The target is a putative Se/S carrier protein-like domain-containing protein from Treponema, possibly just one domain of it: MKNYYVFLPDSKTALKLYGLIKKEGIKCTMAPTPREAEACCGVSILYYDFSDTDKIKEIIEEEGIKISKFWESEKIFNPERNKFC

The starting binder is a nanobody, numbered sequentially rather than by an antibody scheme: QVQLVESGGGLVQAGGSLRLSCAASGRTFGELLEGWFRQAPGKEREFVAVVDFLMDDPDYAHSVKGRFTISRDNAKNTVYLQMNSLKPEDTAVYYCAVLVRDSGGRFEIYWGQGTQVTVSS

The predicted pose of the binder on its target:
């Protein structure tokens, strides 16, 4: 199982995007940005289904939300990790 | 733990105004981000407004910009939502939300129980 992230500049932006994504019925949560992706203190939206990515991008564009990047990580049950943005 | 007590909901005619209040109690330290969401019958809960507690820098859903104003009273640890020029589509249960960062650095969202706002035409 893979985890998918949208890295955000602050918690205010994250809560706004979280609420807009949840409105579409998409499973997500607010999470610290993974340490392997950034040095410290980031905030992200964590979501679980890659097929939701296009809808999330649409929301970001429609609302003019500033993001840092999209990011993907492997779960503990997969010993290899893949990174992409 | 944070407890949220909402008030100010009710029935109002279109074009009218209401002010919702959200009083937070319990542990309120850390980065506190306070906001409002709403859920209309048969719809998902949607974002309405948010304010960064430290920056006093609000943001709004497009559908409510210019009509709703989020504010806070630091002495009372209370967040307000002033709703003006109300429309029937604003009819919903309004939920207060507080974002905190727990001792482990994880984010938690605390929700109030909701207050009904009904806007009649």
């Amino acid at each position: 199982m893979k985890n998918y992230y949208v890295f955000l500049p602050d918690s205010k932006t994250a809560l706004k995007l979280y609420g807009l994504i949840k409105k579409e019925g998409i499973k997500c949560t607010m999470a610290p940005t993974p340490r392997e992706a950034e040095a410290c203190c980031g905030v992200s939206i964590l979501y679980y289904d890659f097929s939701d990515t296009d809808k999330i991008k649409e929301i970001i564009e429609e609302e003019g939300i500033k993001i840092s990047k999209f990011w993907e990580s492997e779960k503990i049950f997969n010993p290899e990790r893949n990174k992409f943005c | 733990q944070v407890q949220l007590v909402e008030s100010g909901g009710g029935l109002v005619q279109a074009g009218g105004s209401l002010r919702l209040s959200c009083a937070a109690s319990g542990r309120t330290f850390g980065e506190l981000l306070e906001g409002w969401f709403r859920q209309a019958p048969g719809k998902e809960r949607e974002f309405v407004a948010v304010v960064d507690f430290l920056m006093d820098d609000p943001d709004y859903a497009h559908s409510v910009k210019g009509r709703f104003t989020i504010s806070r009273d630091n002495a009372k640890n209370t967040v307000y939502l002033q709703m003006n020029s109300l429309k029937p589509e604003d009819t919903a249960v309004y939920y207060c939300a507080v974002l905190v960062r727990d001792s482990g650095g994880r984010f938690e969202i605390y929700w109030g129980q909701g207050t009904q706002v009904t806007v009649s035409s």

The site has two parts. On a helical stretch, the target's lysines K12, K16 and K23 form salt bridges with the binder's D57, D59 and E46, while the target's L15 and Y18 offer nonpolar surface. On the strands, the target's M30, A31, P32 and V43 form a hydrophobic patch under the binder's F107, in CDR3. All structures and binding effects here are computed, not measured, and may be mistaken. Each candidate is compared with the parent sequence, the best design so far.

True or false: swapping D to Y at position 57 and F to I at position 107 weakens binding. True, it is predicted to weaken. The first swap removes the CDR2 charge that pairs with the target's K12, and the second shrinks the cover over the hydrophobic patch. The candidate has no reliable pose, and either swap could be responsible.

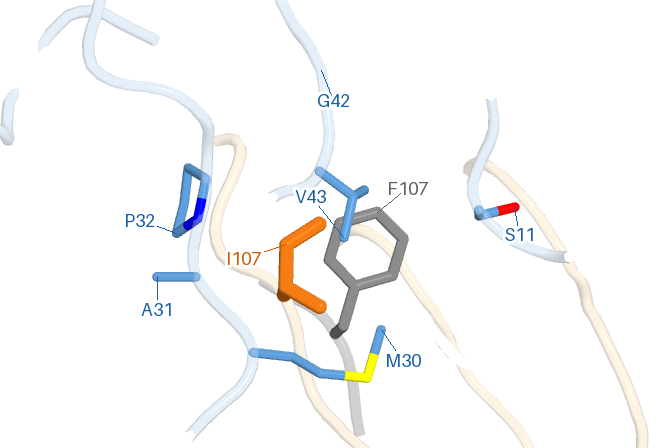
F to I at position 107 near the target's M30, A31, P32 and V43, with the old side chain gray, the new one orange and the target blue. The close-ups each come from a single predicted structure, whose polar contacts are dashed; some don't hold up in repeat predictions, and the text doesn't count them.

Would a candidate with R to D at position 106 bind less well than the parent sequence? No, about as well, by prediction. This CDR3 arginine has no lasting contact with the target. The aspartate finds a hydrogen bond to the target's N82, but that apparently adds little, and the parent stays.

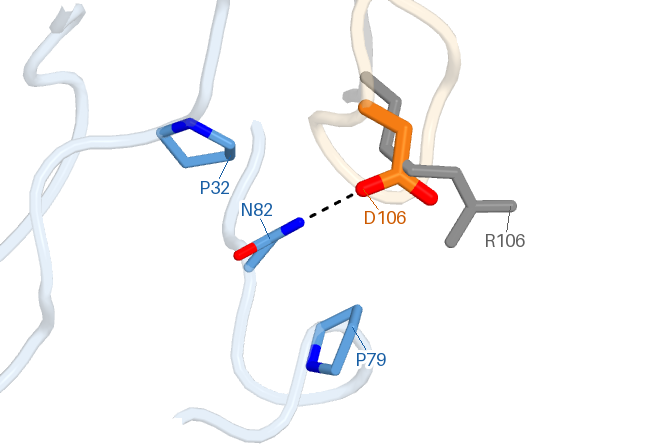
R to D at position 106, with the target's P32, P79 and N82.

What's the verdict on R to Y at position 101 with I to M at position 109? Unfavourable, with weaker predicted binding. In the parent's CDR3, R101 grazes the target's P32, C41 and G42, and I109 rests on its Y18. The candidate cannot be placed with confidence, so the contacts don't say which swap hurts.

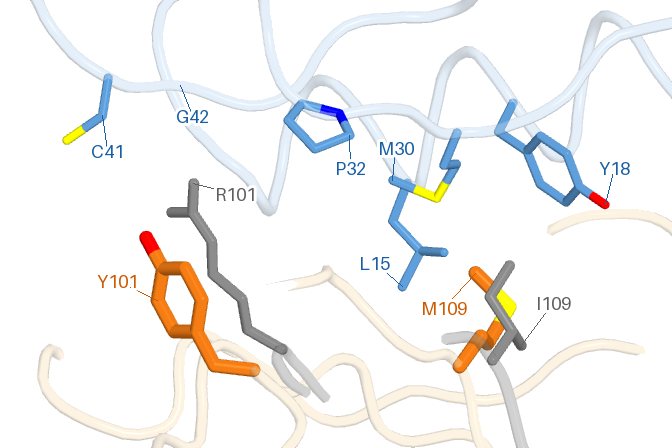
I to M at position 109 and R to Y at position 101, with the target's L15, Y18, M30, P32, C41 and G42.

If the binder carried L to A at position 33, would binding get stronger? Yes, it is expected to. In CDR1, alanine reaches the same target residues as leucine: S11, K12 and L15. Around it, the binder's D52, L99 and I109 gain contact with the target's K12, S11 and M30 respectively, while some framework packing is lost. Perhaps the smaller side chain lets the loops settle closer. This becomes the parent sequence.

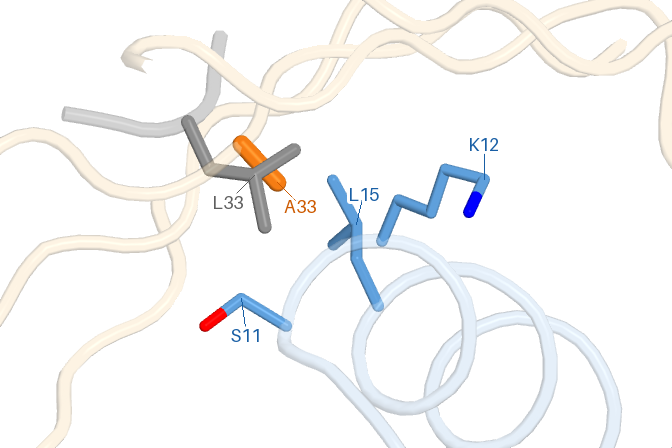
L to A at position 33, with the target's S11, K12 and L15.

True or false: R to D at position 106 with F to L at position 107 makes a weaker binder. False, the prediction is a stronger one. Position 106 gives up a salt bridge that it makes in this parent with the target's E80. Leucine covers the same hydrophobic patch as phenylalanine, and the binder's F37 and E44 regain contact with the target's L15 and K23. Since the swap at 106 did little alone, leucine is the likelier cause, though that comparison used an earlier parent. Both swaps carry forward.

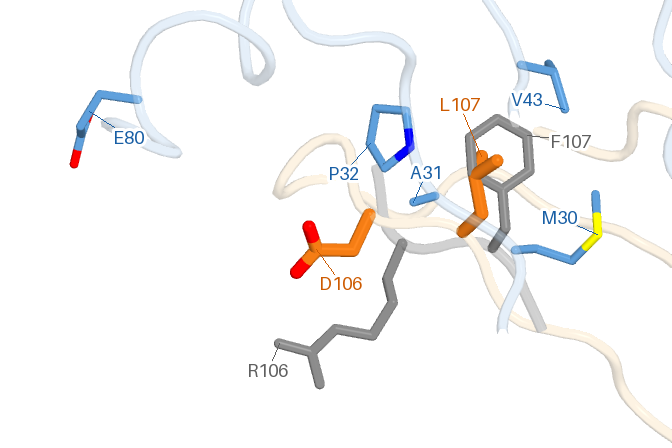
F to L at position 107 and R to D at position 106, with the target's M30, A31, P32, V43 and E80.

Would L to Y at position 107 bind less well than the parent sequence? Yes, less well in the prediction. Tyrosine still covers the patch, but the binder's R101 loses its packing and hydrogen bond with the target's C41. The bulkier ring may displace the neighbouring part of CDR3. Leucine stays.

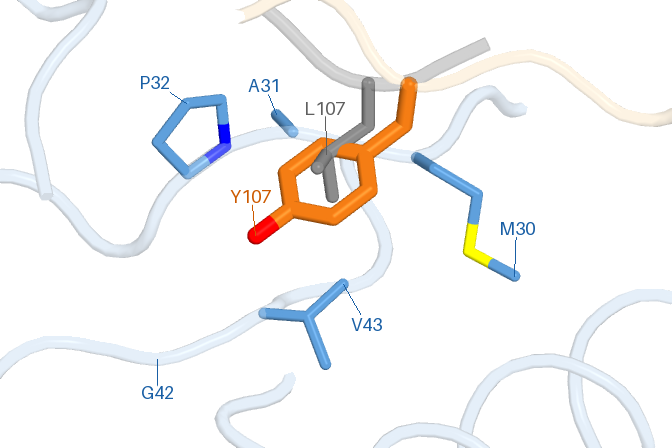
L to Y at position 107, with the target's M30, A31, P32, G42 and V43.

What's the verdict on E to D at position 34 with L to V at position 107? Neutral, with predicted binding about unchanged. Either acid in CDR1 only brushes the target's L15. The shorter valine keeps the target's M30, A31 and P32 but no longer reaches V43. The pair is tolerated but not adopted.

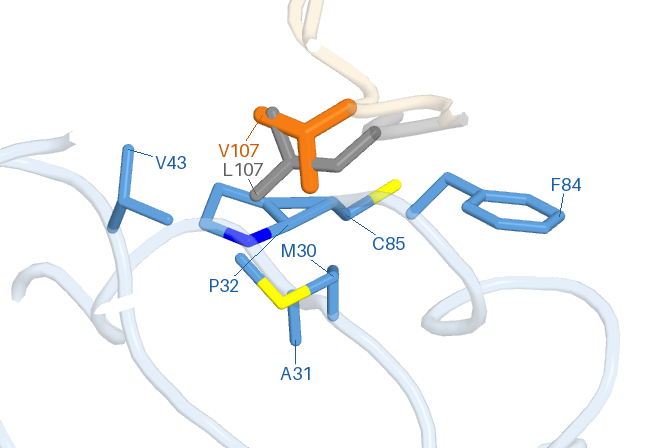
L to V at position 107, with the target's M30, A31, P32, V43, F84 and C85.

If the binder carried D to R at position 52 and L to I at position 107, would binding get stronger? No, it is predicted to become far weaker. The binder's D52, in CDR2, sits near the target's like-charged D10, but it also lies against the target's K12 and hydrogen bonds to its backbone. A long, positive arginine might clash with that lysine. With no dependable pose and two swaps, the cause remains open.

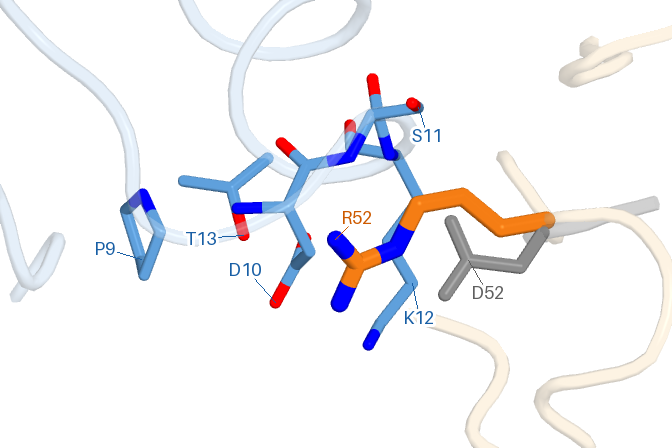
D to R at position 52, laid onto the parent's pose, with the target's P9, D10, S11, K12 and T13.

True or false: D to H at position 52 weakens binding. True, the modelled binding is weaker. Histidine removes the charge repulsion and touches the target's D10 and K12, but loses the hydrogen bond to the K12 backbone. The binder's L32 and L99 gain contact with the target's S11, while its V50 and D57 lose packing on the lysines. Aspartate's fit at K12 seems worth the nearby like charge, and it stays.

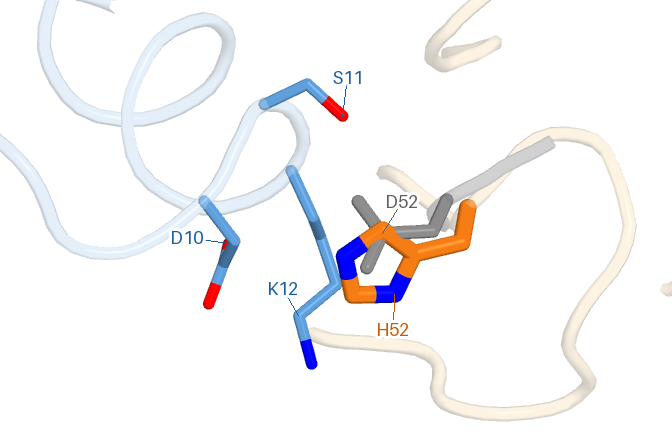
D to H at position 52, with the target's D10, S11 and K12.

Would P to T at position 58 bind less well than the parent sequence? No, it is computed to bind better. Proline makes no consistent contact, threonine only skims the target's K12, and the binder's V50 and D52 actually lose interactions. The contacts don't explain the gain, though removing proline may relax the CDR2 backbone. Threonine joins the parent sequence.

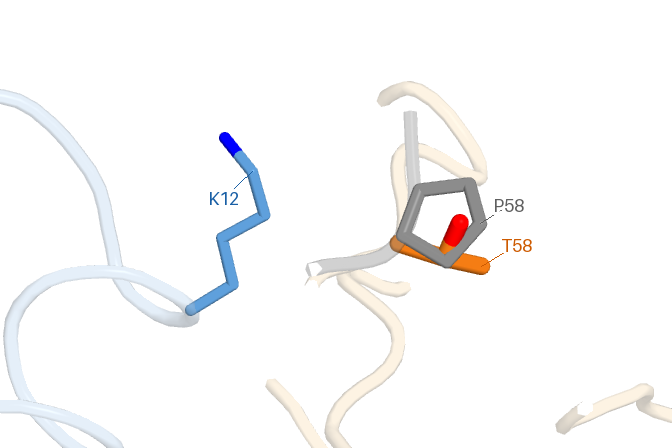
P to T at position 58, with the target's K12.

What's the verdict on G to N at position 104? Neutral: predicted binding holds level. This CDR3 glycine is only just within reach of the target's K83, and asparagine finds no steady partner. Glycine stays.

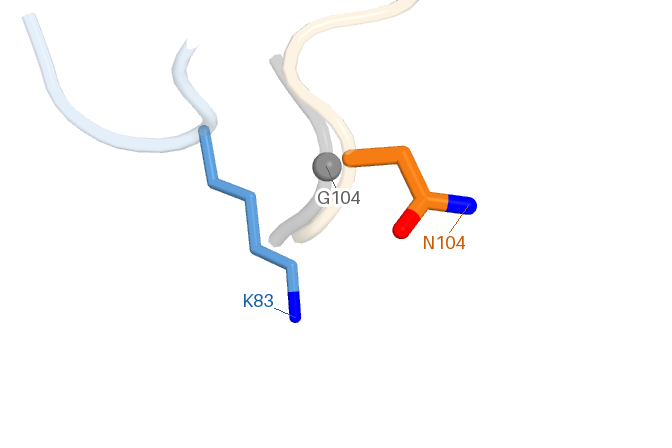
G to N at position 104, with the target's K83.

If the binder carried T to Q at position 58, would binding get stronger? No, it is expected to stay about the same. Glutamine grazes the target's K12 as threonine does. The binder's D52 gains hydrogen bonds to the backbone of the target's S11 and K12, yet these bring no clear benefit. Threonine stays.

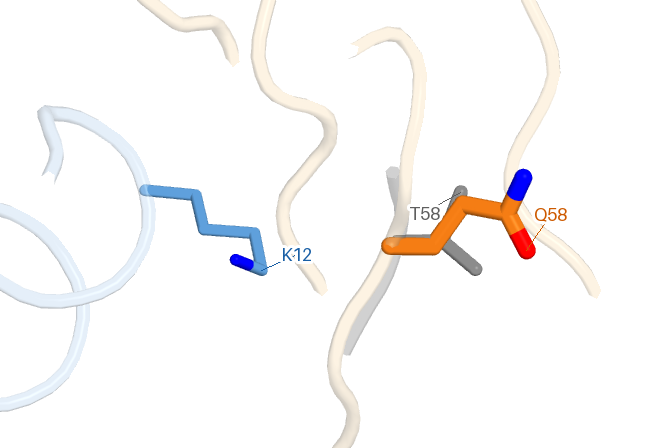
T to Q at position 58, with the target's K12.

True or false: D to G at position 106 makes a weaker binder. False; predicted binding barely shifts. Both residues only brush the target's P32, so this side chain seems to contribute little. The parent is kept.

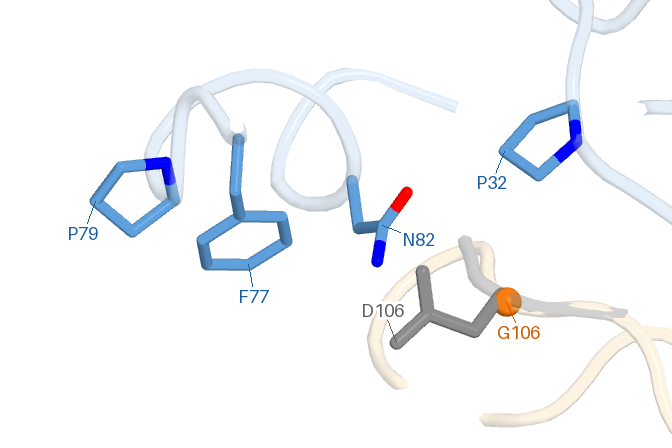
D to G at position 106, with the target's P32, F77, P79 and N82.

Would D to E at position 59 with L to M at position 107 bind less well than the parent sequence? Yes, far less well, by prediction. Glutamate keeps the salt bridge with the target's K16, though its packing moves to K12, and methionine covers the same patch as leucine. Both are longer and more flexible, which might spoil the fit, but the contacts don't account for so large a loss. Neither is kept.

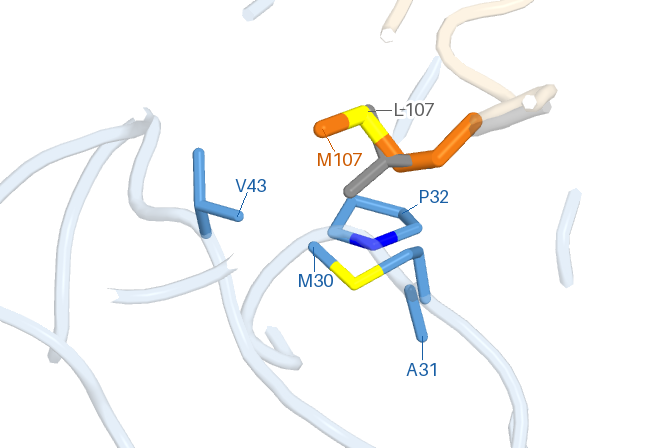
L to M at position 107, with the target's M30, A31, P32 and V43.

What's the verdict on M to S at position 55 with D to L at position 102? Favourable: predicted binding improves. Neither position, in CDR2 and CDR3 respectively, holds a contact with the target before or after. The binder's D52 gains backbone hydrogen bonds to the target's S11 and K12, while its D57 loses the salt bridge with K12. Those same hydrogen bonds did little with glutamine at 58, so the gain is unexplained, perhaps a matter of loop shape. Both swaps carry forward.

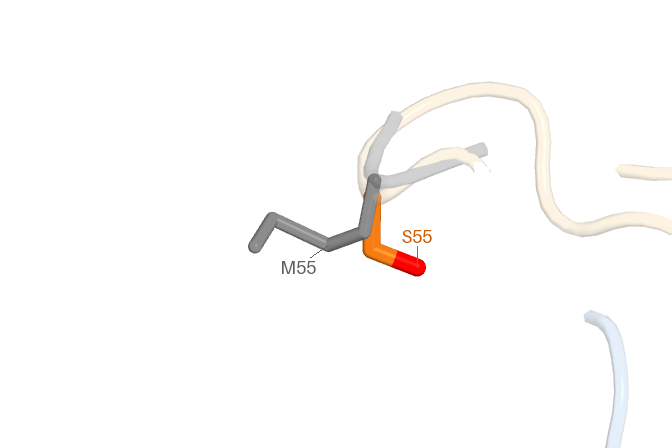
M to S at position 55, with no target residue close enough to be drawn.

If the binder carried D to R at position 52 and S to W at position 103, would binding get stronger? No, it is predicted to weaken sharply. Arginine replaces the aspartate that grips the backbone of the target's S11 and K12, while the CDR3 serine has no regular contact to lose. No trustworthy pose emerges. Arginine at 52 is common to two large losses, which makes it the suspect, although it is never tested alone. The parent stands.

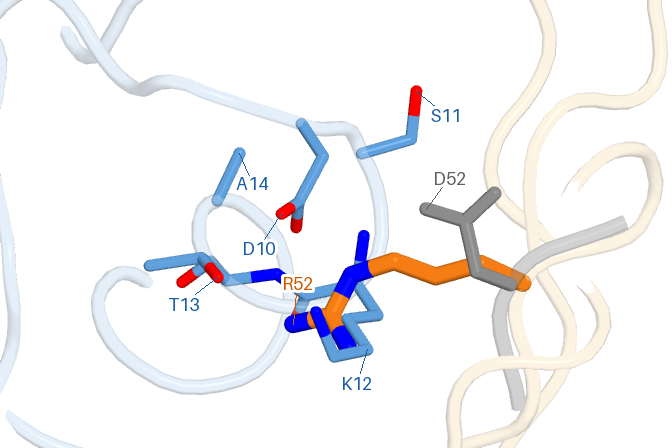
D to R at position 52, laid onto the parent's pose, with the target's D10, S11, K12, T13 and A14.

The best design carries A33, S55, T58, L102, D106 and L107. It has a confidently modelled interface and is predicted to bind far better than the start: QVQLVESGGGLVQAGGSLRLSCAASGRTFGELAEGWFRQAPGKEREFVAVVDFLSDDTDYAHSVKGRFTISRDNAKNTVYLQMNSLKPEDTAVYYCAVLVRLSGGDLEIYWGQGTQVTVSS

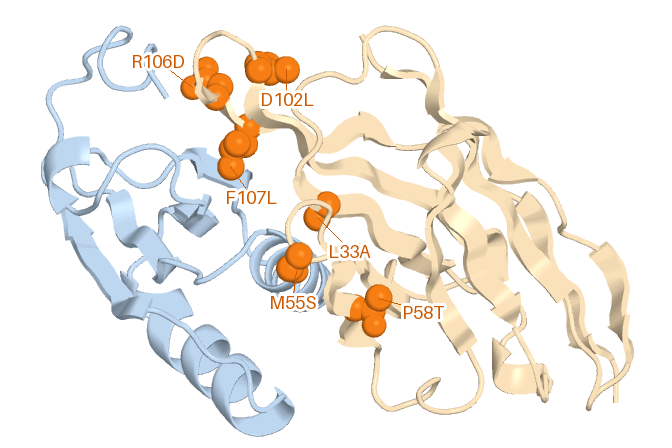
The final complex, with the target pale blue, the binder pale orange and the side chains that differ from the start as orange spheres.

So what does this target want? Along its helix, the predictions favour a small binder side chain at 33, and aspartate at 52 against the backbone of the target's S11 and K12. The best design also keeps the acids D59 and E46 opposite the target's K16 and K23, with framework F37 and F47 lying on the helix. Over the hydrophobic patch, the predictions favour a compact aliphatic residue at 107, with leucine the best supported. The binder's L99 and I109 stay on the target's M30, and its R101 on C41.

At the edge, threonine or glutamine at 58 is preferred to proline, S55 and L102 help as a pair, and the swaps at 104 and 106 matter little alone. The predictions argue against histidine at 52 and tyrosine at 107. Arginine at 52, isoleucine or methionine at 107 and glutamate at 59 also call for caution, though each appears only alongside another swap.